# Side-chain recognition between a minibinder and ribosomal protein uL13

An arginine stands out at this site on the target, the bacterial large ribosomal subunit protein uL13. It offers a partner both a charged tip for a salt bridge and a long stalk for packing, and the starting design, a three-helix minibinder of 81 residues, uses both.

Target sequence: MKRKKQVANIVVRAVHEIDAAGRAPGRVATEVAMILRGKNKADFSPHIDNGDNVVVLNTSKLKFTGKKLVQKDYRYHTLYPGGLKKTSMKKVFENNPTDVIKKAVYGMLPKNRLREEMMKRLTIKA

Starting binder: SEFIDRLYNLIAFLYYLLYRVYKHPRLMRRVVRELYRILRRLNRLMRRMERAGGRPDEDARREYRRLFRELFLIYEEIENA

In silico complex, binder last:
């Protein structure tokens, strides 16, 4: 009978599906970044890319939470001419949810050689 | 909580702006410094809200409005560059 040898550098990568429907874009992006970095795993090491694969579903159904309150606060509390463009941040999130999530995740990942490999494990579907 | 969701949205928007500002060398040094200062304030507010169970007091609401306004002004600078 042969004993199973432990291989210290083998990385096992699970697949995580995240349903974005009805969820805040920022929560989805933060969760994705955590999983891609492997920070959710007990064997996390900053020198080893032990992150998992992530599939984000239904990004067309993301919810920009509090958009009425954001618009009200924007109009009421700003006198600056640029502030009168009341929907610009909302427009960015609503018109480009996939792009915003992808770029937010990119910014949240460590700025090293592993970042590009982590991003390859991210799939975003509308 | 809905307020914590709004804080996560501001953080995501901040990182989106960091990505955008790399295309504007004249803005990059000052704007990146300002964005990281705002990020530190957002992270402090997030931690405070997590300890408070996601229920904002009036001080937290005022800080959210200031952070929102500061990020929005930076967004407009990037758009107009």
């Amino acid at each position: 009978m042969k004993r199973k040898k432990q291989v210290a550098n083998i990385v096992v990568r699970a697949v995580h599906e995240i349903d974005a429907a009805g969820r805040a874009p920022g929560r989805v992006a933060t969760e994705v970044a955590m999983i891609l970095r492997g920070k959710n795993k007990a064997d996390f090491s900053p020198h080893i890319d032990n992150g998992d694969n992530v599939v984000v579903l239904n990004t067309s159904k993301l919810k920009f939470t509090g958009k009425k309150l954001v618009q009200k606060d924007y109009r009421y509390h700003t006198l600056y001419p640029g502030g009168l463009k009341k929907t610009s941040m909302k427009k960015v999130f609503e018109n480009n949810p996939t792009d915003v999530i992808k770029k937010a995740v990119y910014g949240m990942l460590p700025k090293n050689r592993l970042r590009e490999e982590m991003m390859k494990r991210l799939t975003i579907k509308a | 909580s809905e307020f914590i969701d709004r804080l996560y949205n501001l953080i995501a928007f901040l990182y989106y702006l960091l990505y955008r500002v790399y295309k504007h060398p004249r803005l990059m040094r000052r704007v990146v410094r300002e964005l990281y200062r705002i990020l530190r304030r957002l992270n402090r507010l997030m931690r405070r809200m997590e300890r408070a169970g996601g229920r904002p007091d009036e001080d937290a609401r005022r800080e959210y409005r200031r952070l929102f306004r500061e990020l929005f002004l930076i967004y407009e600078e990037i758009e107009n560059a």

None of these binders has been made or assayed, and all structures and binding effects are computed predictions.

Binder helix 1 supplies most contacts, running from that arginine, the target's Arg27, past a nonpolar patch formed by target Met89, Val92 and Phe93 to target Lys103 and Tyr106. Helix 3 lies alongside. Each round mutates the best design so far, called the reference, and mutations are carried forward only when the variant replaces it.

## Round 1: E2L/L10P

The binder receives E2L/L10P, and the predicted outcome for binding is a decline. In the reference, binder Glu2 rests on target Thr65 and binder Leu10 on target Met89, but the variant cannot be placed reliably. Proline lacks a backbone amide hydrogen and may distort helix 1, although its effect is not isolated.

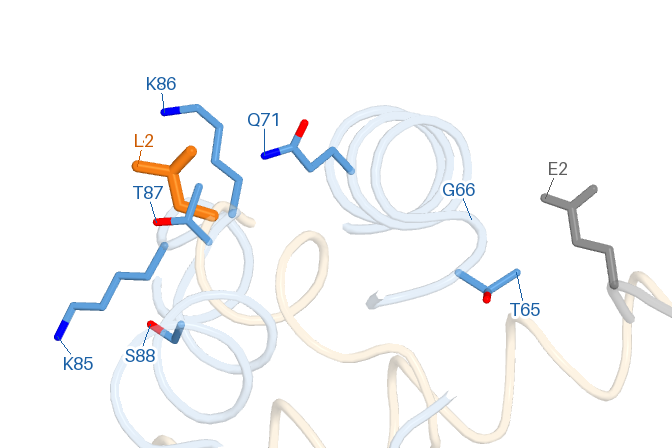
E2L, overlaid on the earlier pose near target Thr65 and Gly66, with the old side chain gray, the new one orange and target residues blue. Only one of the repeated predictions is pictured each time, with dashes for its possible hydrogen bonds; the text counts only contacts that most of the models share.

## Round 2: E2S/E76H

According to the model, E2S/E76H likely has little effect on binding. Binder Ser2 only grazes target Thr65, and binder His76, like the glutamate before it, merely brushes target Lys85. Neither glutamate appears essential, and the reference stays.

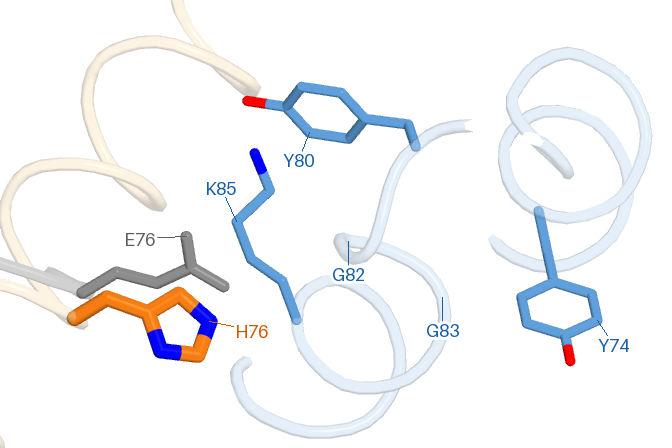
E76H beside target Tyr80, Gly83 and Lys85.

## Round 3: F72M/E76T

The predicted change in binding for F72M/E76T is an increase. On helix 3, Phe72 lies against target Lys85, whereas Met72 lightly touches target Thr87 and Met89. Binder Thr76 gives up the glutamate's faint contacts. A flexible methionine may fit this surface more easily than a rigid ring, but such sparse contacts hardly explain the gain. Both mutations are carried forward.

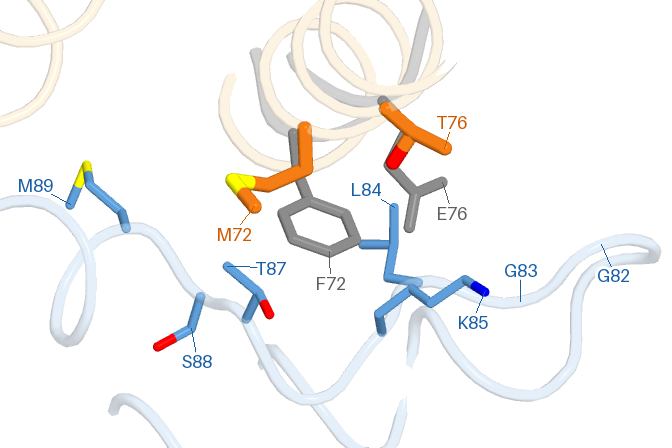
F72M/E76T with target Lys85, Thr87 and Met89.

## Round 4: R20E/F68E

Against the reference, R20E/F68E is predicted to make a far better binder. On helix 1, Arg20 has no stable partner, while Glu20 lies against target Lys103 and forms a salt bridge with it. On helix 3, Glu68 exchanges the phenylalanine's packing against target Asp73, His77 and Met89 for glancing contact with Lys72 and Met89.

Binder Met72 also settles onto target Thr87, and binder Lys23 comes near the like charge of target Lys103. The new salt bridge is a plausible source of the gain, though the mutations are not tested apart. Both enter the reference.

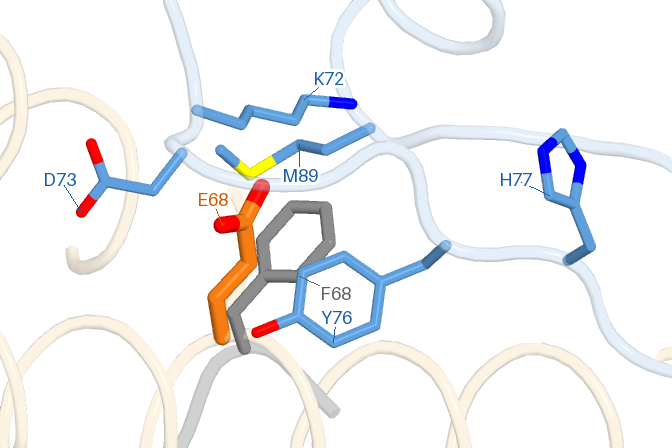
F68E among target Lys72, Asp73, His77 and Met89.

## Round 5: E68S/T76Y

With E68S/T76Y introduced, the expected outcome for binding is essentially no change. Binder Ser68 remains marginal, while binder Tyr76 gains packing against target His77 and Thr87 and a hydrogen bond to the latter's backbone. Losses elsewhere may cancel this: binder Met72 and Tyr75 no longer pack against target Thr87, nor binder Asn9 against target Pro25. Neither mutation is kept.

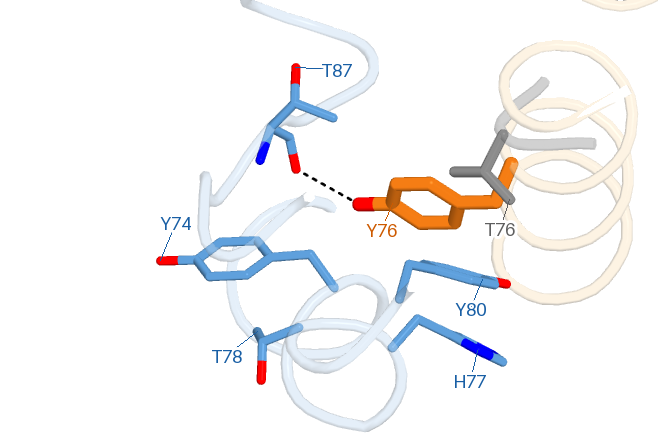
T76Y with target His77 and Thr87.

## Round 6: N9M/R69I

The model indicates that N9M/R69I likely weakens binding greatly. Binder Asn9 sits against target Pro25 and Phe64 and hydrogen-bonds to the backbone of Gly26. Methionine cannot replace that bond and turns to target Met89 and Phe93, while binder Ile69 just reaches target Tyr74. Nonpolar contact seems a poor substitute for a well-placed amide.

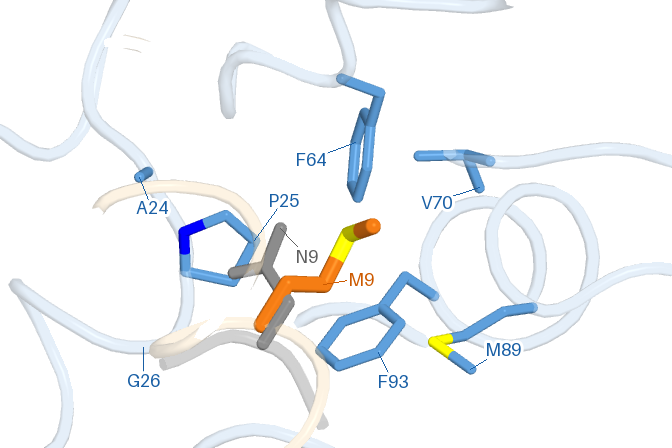
N9M amid target Pro25, Gly26, Phe64, Met89 and Phe93.

## Round 7: D5R/E68D

For D5R/E68D, the computed change in binding is a large decrease. Binder Asp5 rests on target Ala24 and pairs with Arg27, and the variant has no dependable pose. An arginine here would face another positive charge, a likelier cause than the shortening of the binder's peripheral Glu68.

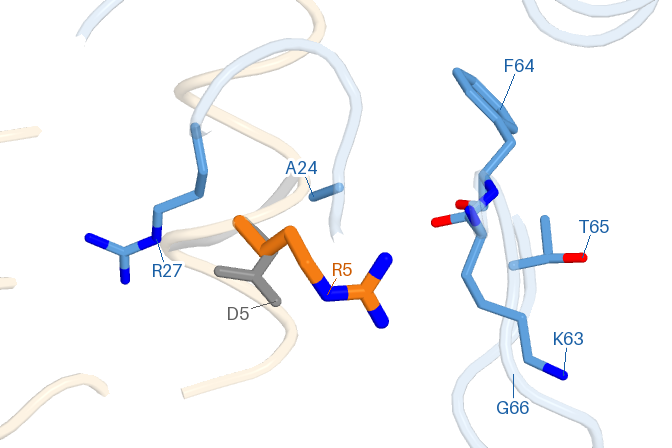
D5R, overlaid on the earlier pose, near target Ala24 and Arg27.

## Round 8: Y15V/N80Y

Relative to the reference, Y15V/N80Y is predicted to leave a much poorer binder. Binder Tyr15 covers Ala104, Gly107 and Met108 on a target helix, whereas binder Asn80 has no lasting contact. The variant's placement is uncertain. Small alanine and glycine residues leave a shallow surface that a ring can cover and valine probably cannot reach.

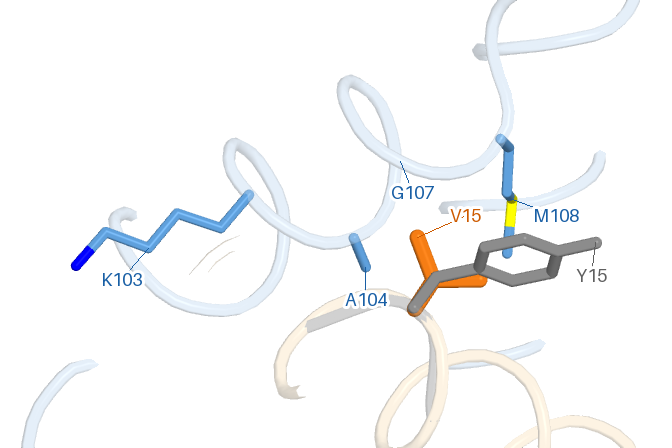
Y15V, overlaid on the earlier pose, with target Ala104, Gly107 and Met108.

## Round 9: Y8Q/T76S

The binder takes Y8Q/T76S, and the predicted outcome is a steep decline in binding. Binder Tyr8 lies across target Gly26, Arg27 and Thr30, while binder Thr76 has no steady partner. No trustworthy pose emerges, plausibly because glutamine lacks the broad, flat face that fits against glycine and the arginine stalk.

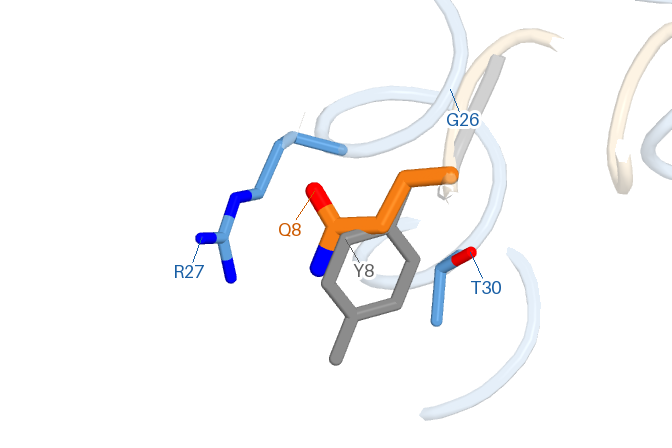
Y8Q, overlaid on the earlier pose, with target Gly26, Arg27 and Thr30.

## Round 10: R69K/N80H

By the model's account, R69K/N80H likely leaves binding about the same. Neither helix 3 position has a stable contact in the reference. Lys69 now skims target Tyr74, and His80 leans on target Tyr80. Contact at this fringe apparently adds little, and the reference stands.

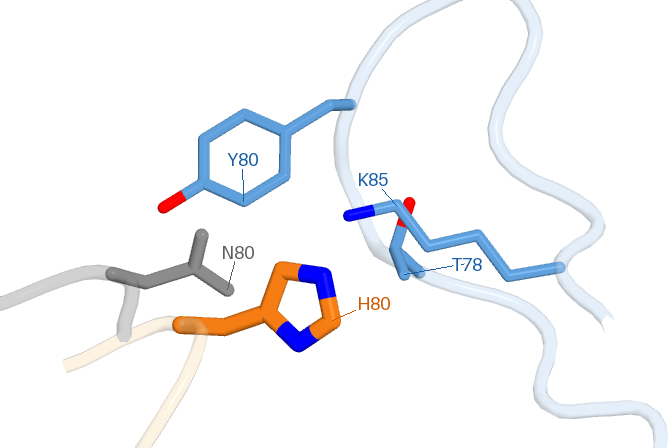
Binder mutation N80H near target Thr78, Tyr80 and Lys85.

## Round 11: Y16S/Y36R

The modelled change in binding for Y16S/Y36R is a decrease. Binder Tyr16 spans target Val92, Val100 and Lys103, but serine reaches only the lysine. On helix 2, Arg36 loses the tyrosine's hydrogen bond to target Lys111. Binder Tyr22 picks up a bond to that lysine, and binder Lys23 moves away from target Lys103, yet these adjustments seem too small to repay the losses.

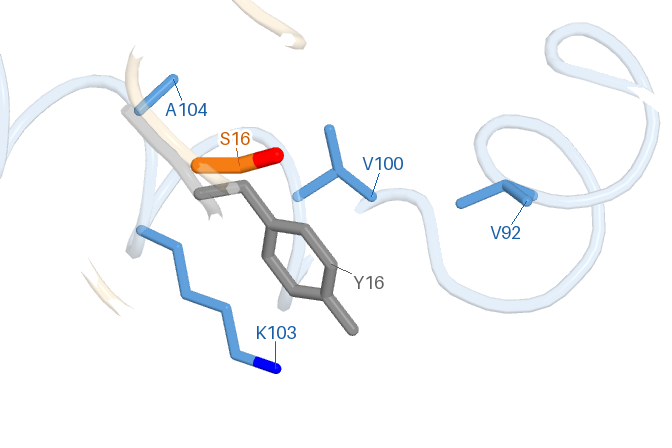
Y16S with target Val92, Val100 and Lys103.

## Round 12: R6D/N9S

Compared with the reference, R6D/N9S is expected to give a poorer binder. Where binder Arg6 only brushes a target loop, Asp6 hydrogen-bonds to target Thr65 and the backbone of Gly66. Binder Ser9, however, loses the asparagine's close packing and its bond to target Gly26. Together with round 6, this suggests that position 9 needs both polarity and the proper reach.

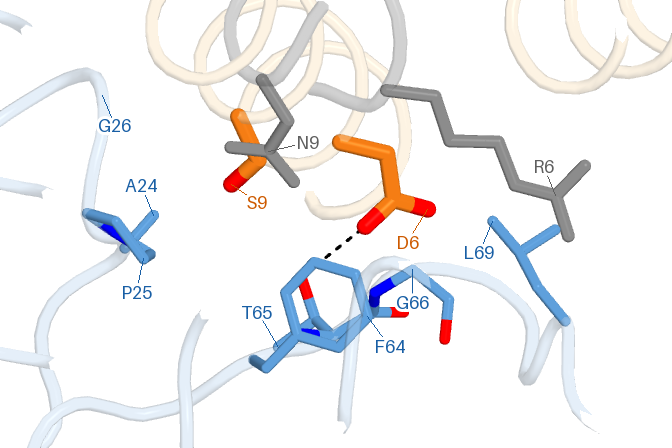
R6D/N9S with target Pro25, Gly26, Phe64, Thr65 and Gly66.

## Round 13: Y16V/E20Y

The mutations Y16V/E20Y are made, and the computed outcome is a large decline in binding. The variant cannot be positioned with confidence. In the reference, binder Tyr16 and Glu20 both engage target Lys103. Valine probably falls short of the surface the ring covers, and a neutral tyrosine cannot preserve the salt bridge.

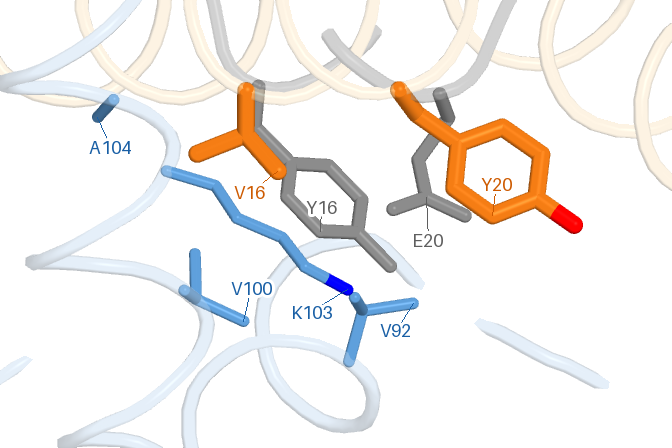
Y16V/E20Y, overlaid on the earlier pose, with target Val92, Val100 and Lys103.

## Round 14: E2L/Y8Q

The model suggests that E2L/Y8Q likely diminishes binding sharply. Binder Glu2 has no persistent contact in this reference, while binder Tyr8 covers target Gly26, Arg27 and Thr30. Y8Q has now left the pose unresolved alongside two different peripheral mutations, which strengthens the inference that the ring matters.

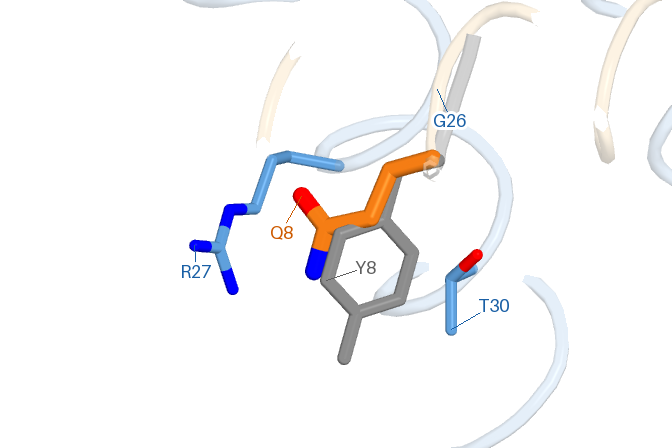
Y8Q, superposed on the earlier pose, beside target Gly26, Arg27 and Thr30.

## Round 15: Y16A/E20D

For Y16A/E20D, the predicted change in binding is a large decrease. Binder Asp20 keeps the salt bridge to target Lys103, and binder Ala16 still touches that lysine but loses target Val92 and Val100. Charge pairing apparently cannot compensate for uncovering the valines. The contacts do not explain why the drop exceeds that in round 11.

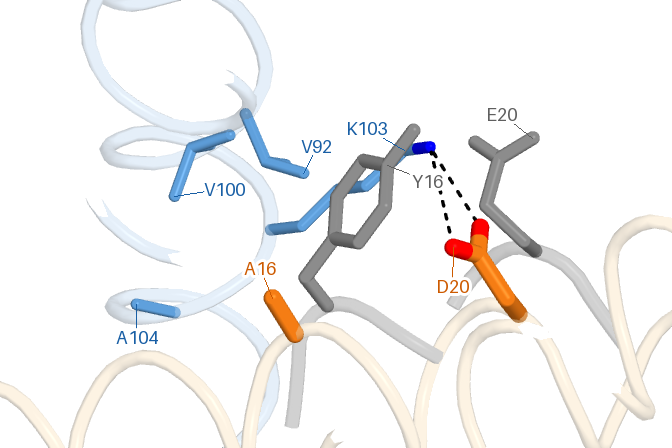
Y16A/E20D with target Val92, Val100 and Lys103.

## Round 16: M72Y/T76Y

Against the reference, M72Y/T76Y is predicted to yield a far poorer binder. Binder Met72 lies along target Thr87, Ser88 and Met89, but its replacement meets target Tyr76 instead. The binder's own Tyr76 rests on target Tyr80 and Leu84. Since T76Y is tolerated in round 5, suspicion falls on the ring at position 72, in keeping with round 3.

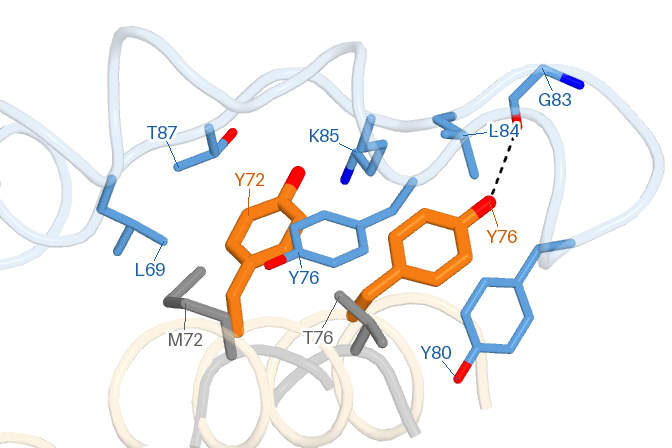
M72Y/T76Y with the target's Tyr76, Tyr80, Leu84 and Thr87.

## Round 17: Y19L/T76H

The binder is altered by Y19L/T76H, and the expected outcome is a severe decline in binding. Binder Tyr19 packs against target Lys103 and Tyr106, and the variant finds no reliable placement. Leucine may be unable to match a ring against a lysine stalk and an aromatic neighbor. Binder Thr76 has no firm contact to lose, and histidine is tolerated there in round 2.

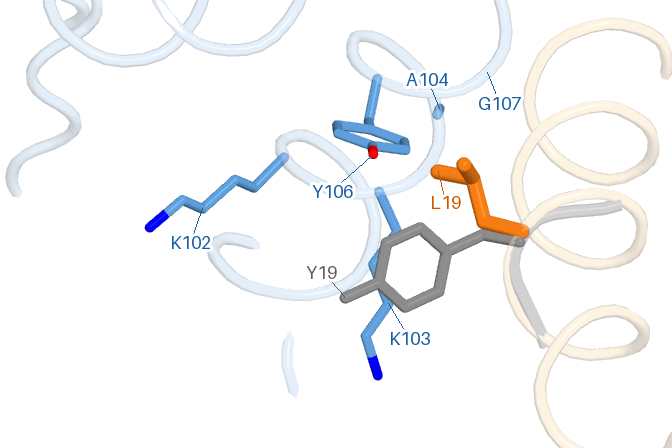
Y19L, overlaid on the earlier pose, with target Lys103 and Tyr106.

## Round 18: I11R/Y22R

From what the model says, I11R/Y22R likely enhances binding. Binder Tyr22 only grazes target Lys111, whereas Arg22 lies against target Tyr106 and hydrogen-bonds to it. Binder position 11 trades a faint contact with target Met108 for one with Thr30. Arginine's flat, charged tip suits an aromatic partner, which may outweigh repulsion from nearby target Arg115, though neither mutation is isolated. Both are kept.

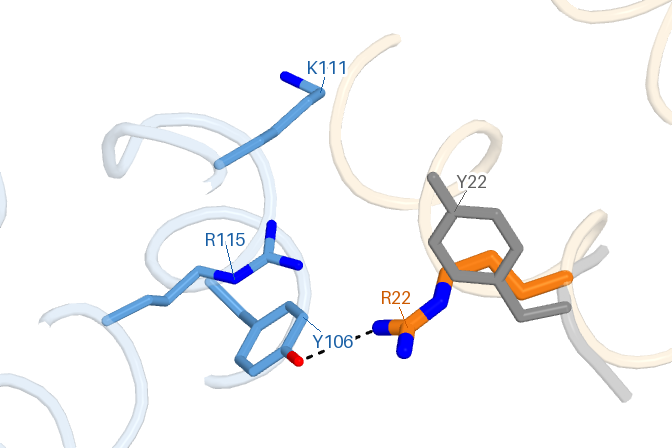
Y22R with target Tyr106, Lys111 and Arg115.

## Round 19: L10W/Y75V

The computed change in binding for L10W/Y75V is a large decrease. Binder Trp10 retains the leucine's contact with target Met89, but binder Val75 loses the tyrosine's hold on target Thr87 and Val92. The pose shifts. Binder Arg11 gains a hydrogen bond to target Thr30, while binder Glu2, Asn9 and Met72 lose contacts with target Gly66, Phe64 and Thr87, respectively. Added bulk at position 10, lost reach at 75, or both could be responsible.

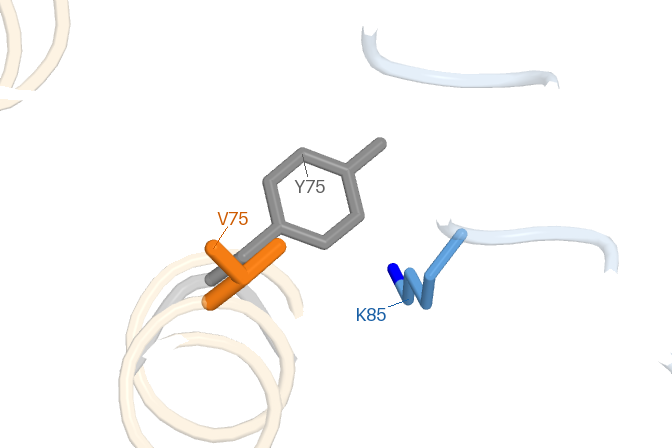
Y75V near target Lys85, with the old binder overlaid on the new pose.

## The final design

The best design is that of round 18, which carries I11R/R20E/Y22R/F68E/F72M/E76T. It is predicted to bind far better than the start, and its interface is modelled with confidence.

Final binder: SEFIDRLYNLRAFLYYLLYEVRKHPRLMRRVVRELYRILRRLNRLMRRMERAGGRPDEDARREYRRLERELMLIYTEIENA

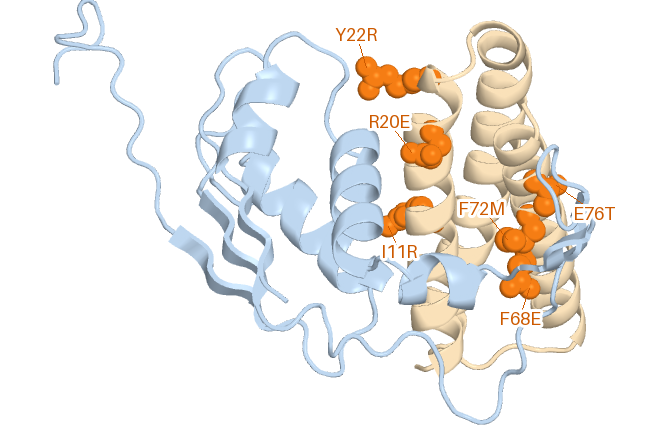
The whole final complex, with the target pale blue, the binder pale orange and side chains that differ from the start as orange spheres.

## What the target wants from a binder

The predictions favor an interface carried by aromatic side chains along helix 1. Binder Tyr8 covers target Gly26 and Arg27, Tyr15 the surface around target Gly107, Tyr16 target Val92 and Val100, and Tyr19 target Lys103 and Tyr106. Binder Leu10 and Phe13 add nonpolar contact at target Met89, although Phe13 is never varied.

Around these rings, the favored polar groups are an acid at binder position 5 for target Arg27, asparagine at 9 for the backbone of target Gly26, glutamate at 20 for target Lys103, and arginine at 22 for target Tyr106. Helix 3 fares best with a flexible methionine at 72 and a tyrosine at 75, both against target Thr87, while its positions 68, 69, 76 and 80 accept some variety.

Because the mutations come in pairs, these individual preferences remain inferences. Taken together, the predictions argue against shrinking the interface tyrosines, placing a positive charge opposite target Arg27 or at binder position 20, replacing binder Asn9, putting proline within helix 1, or setting a ring at binder position 72.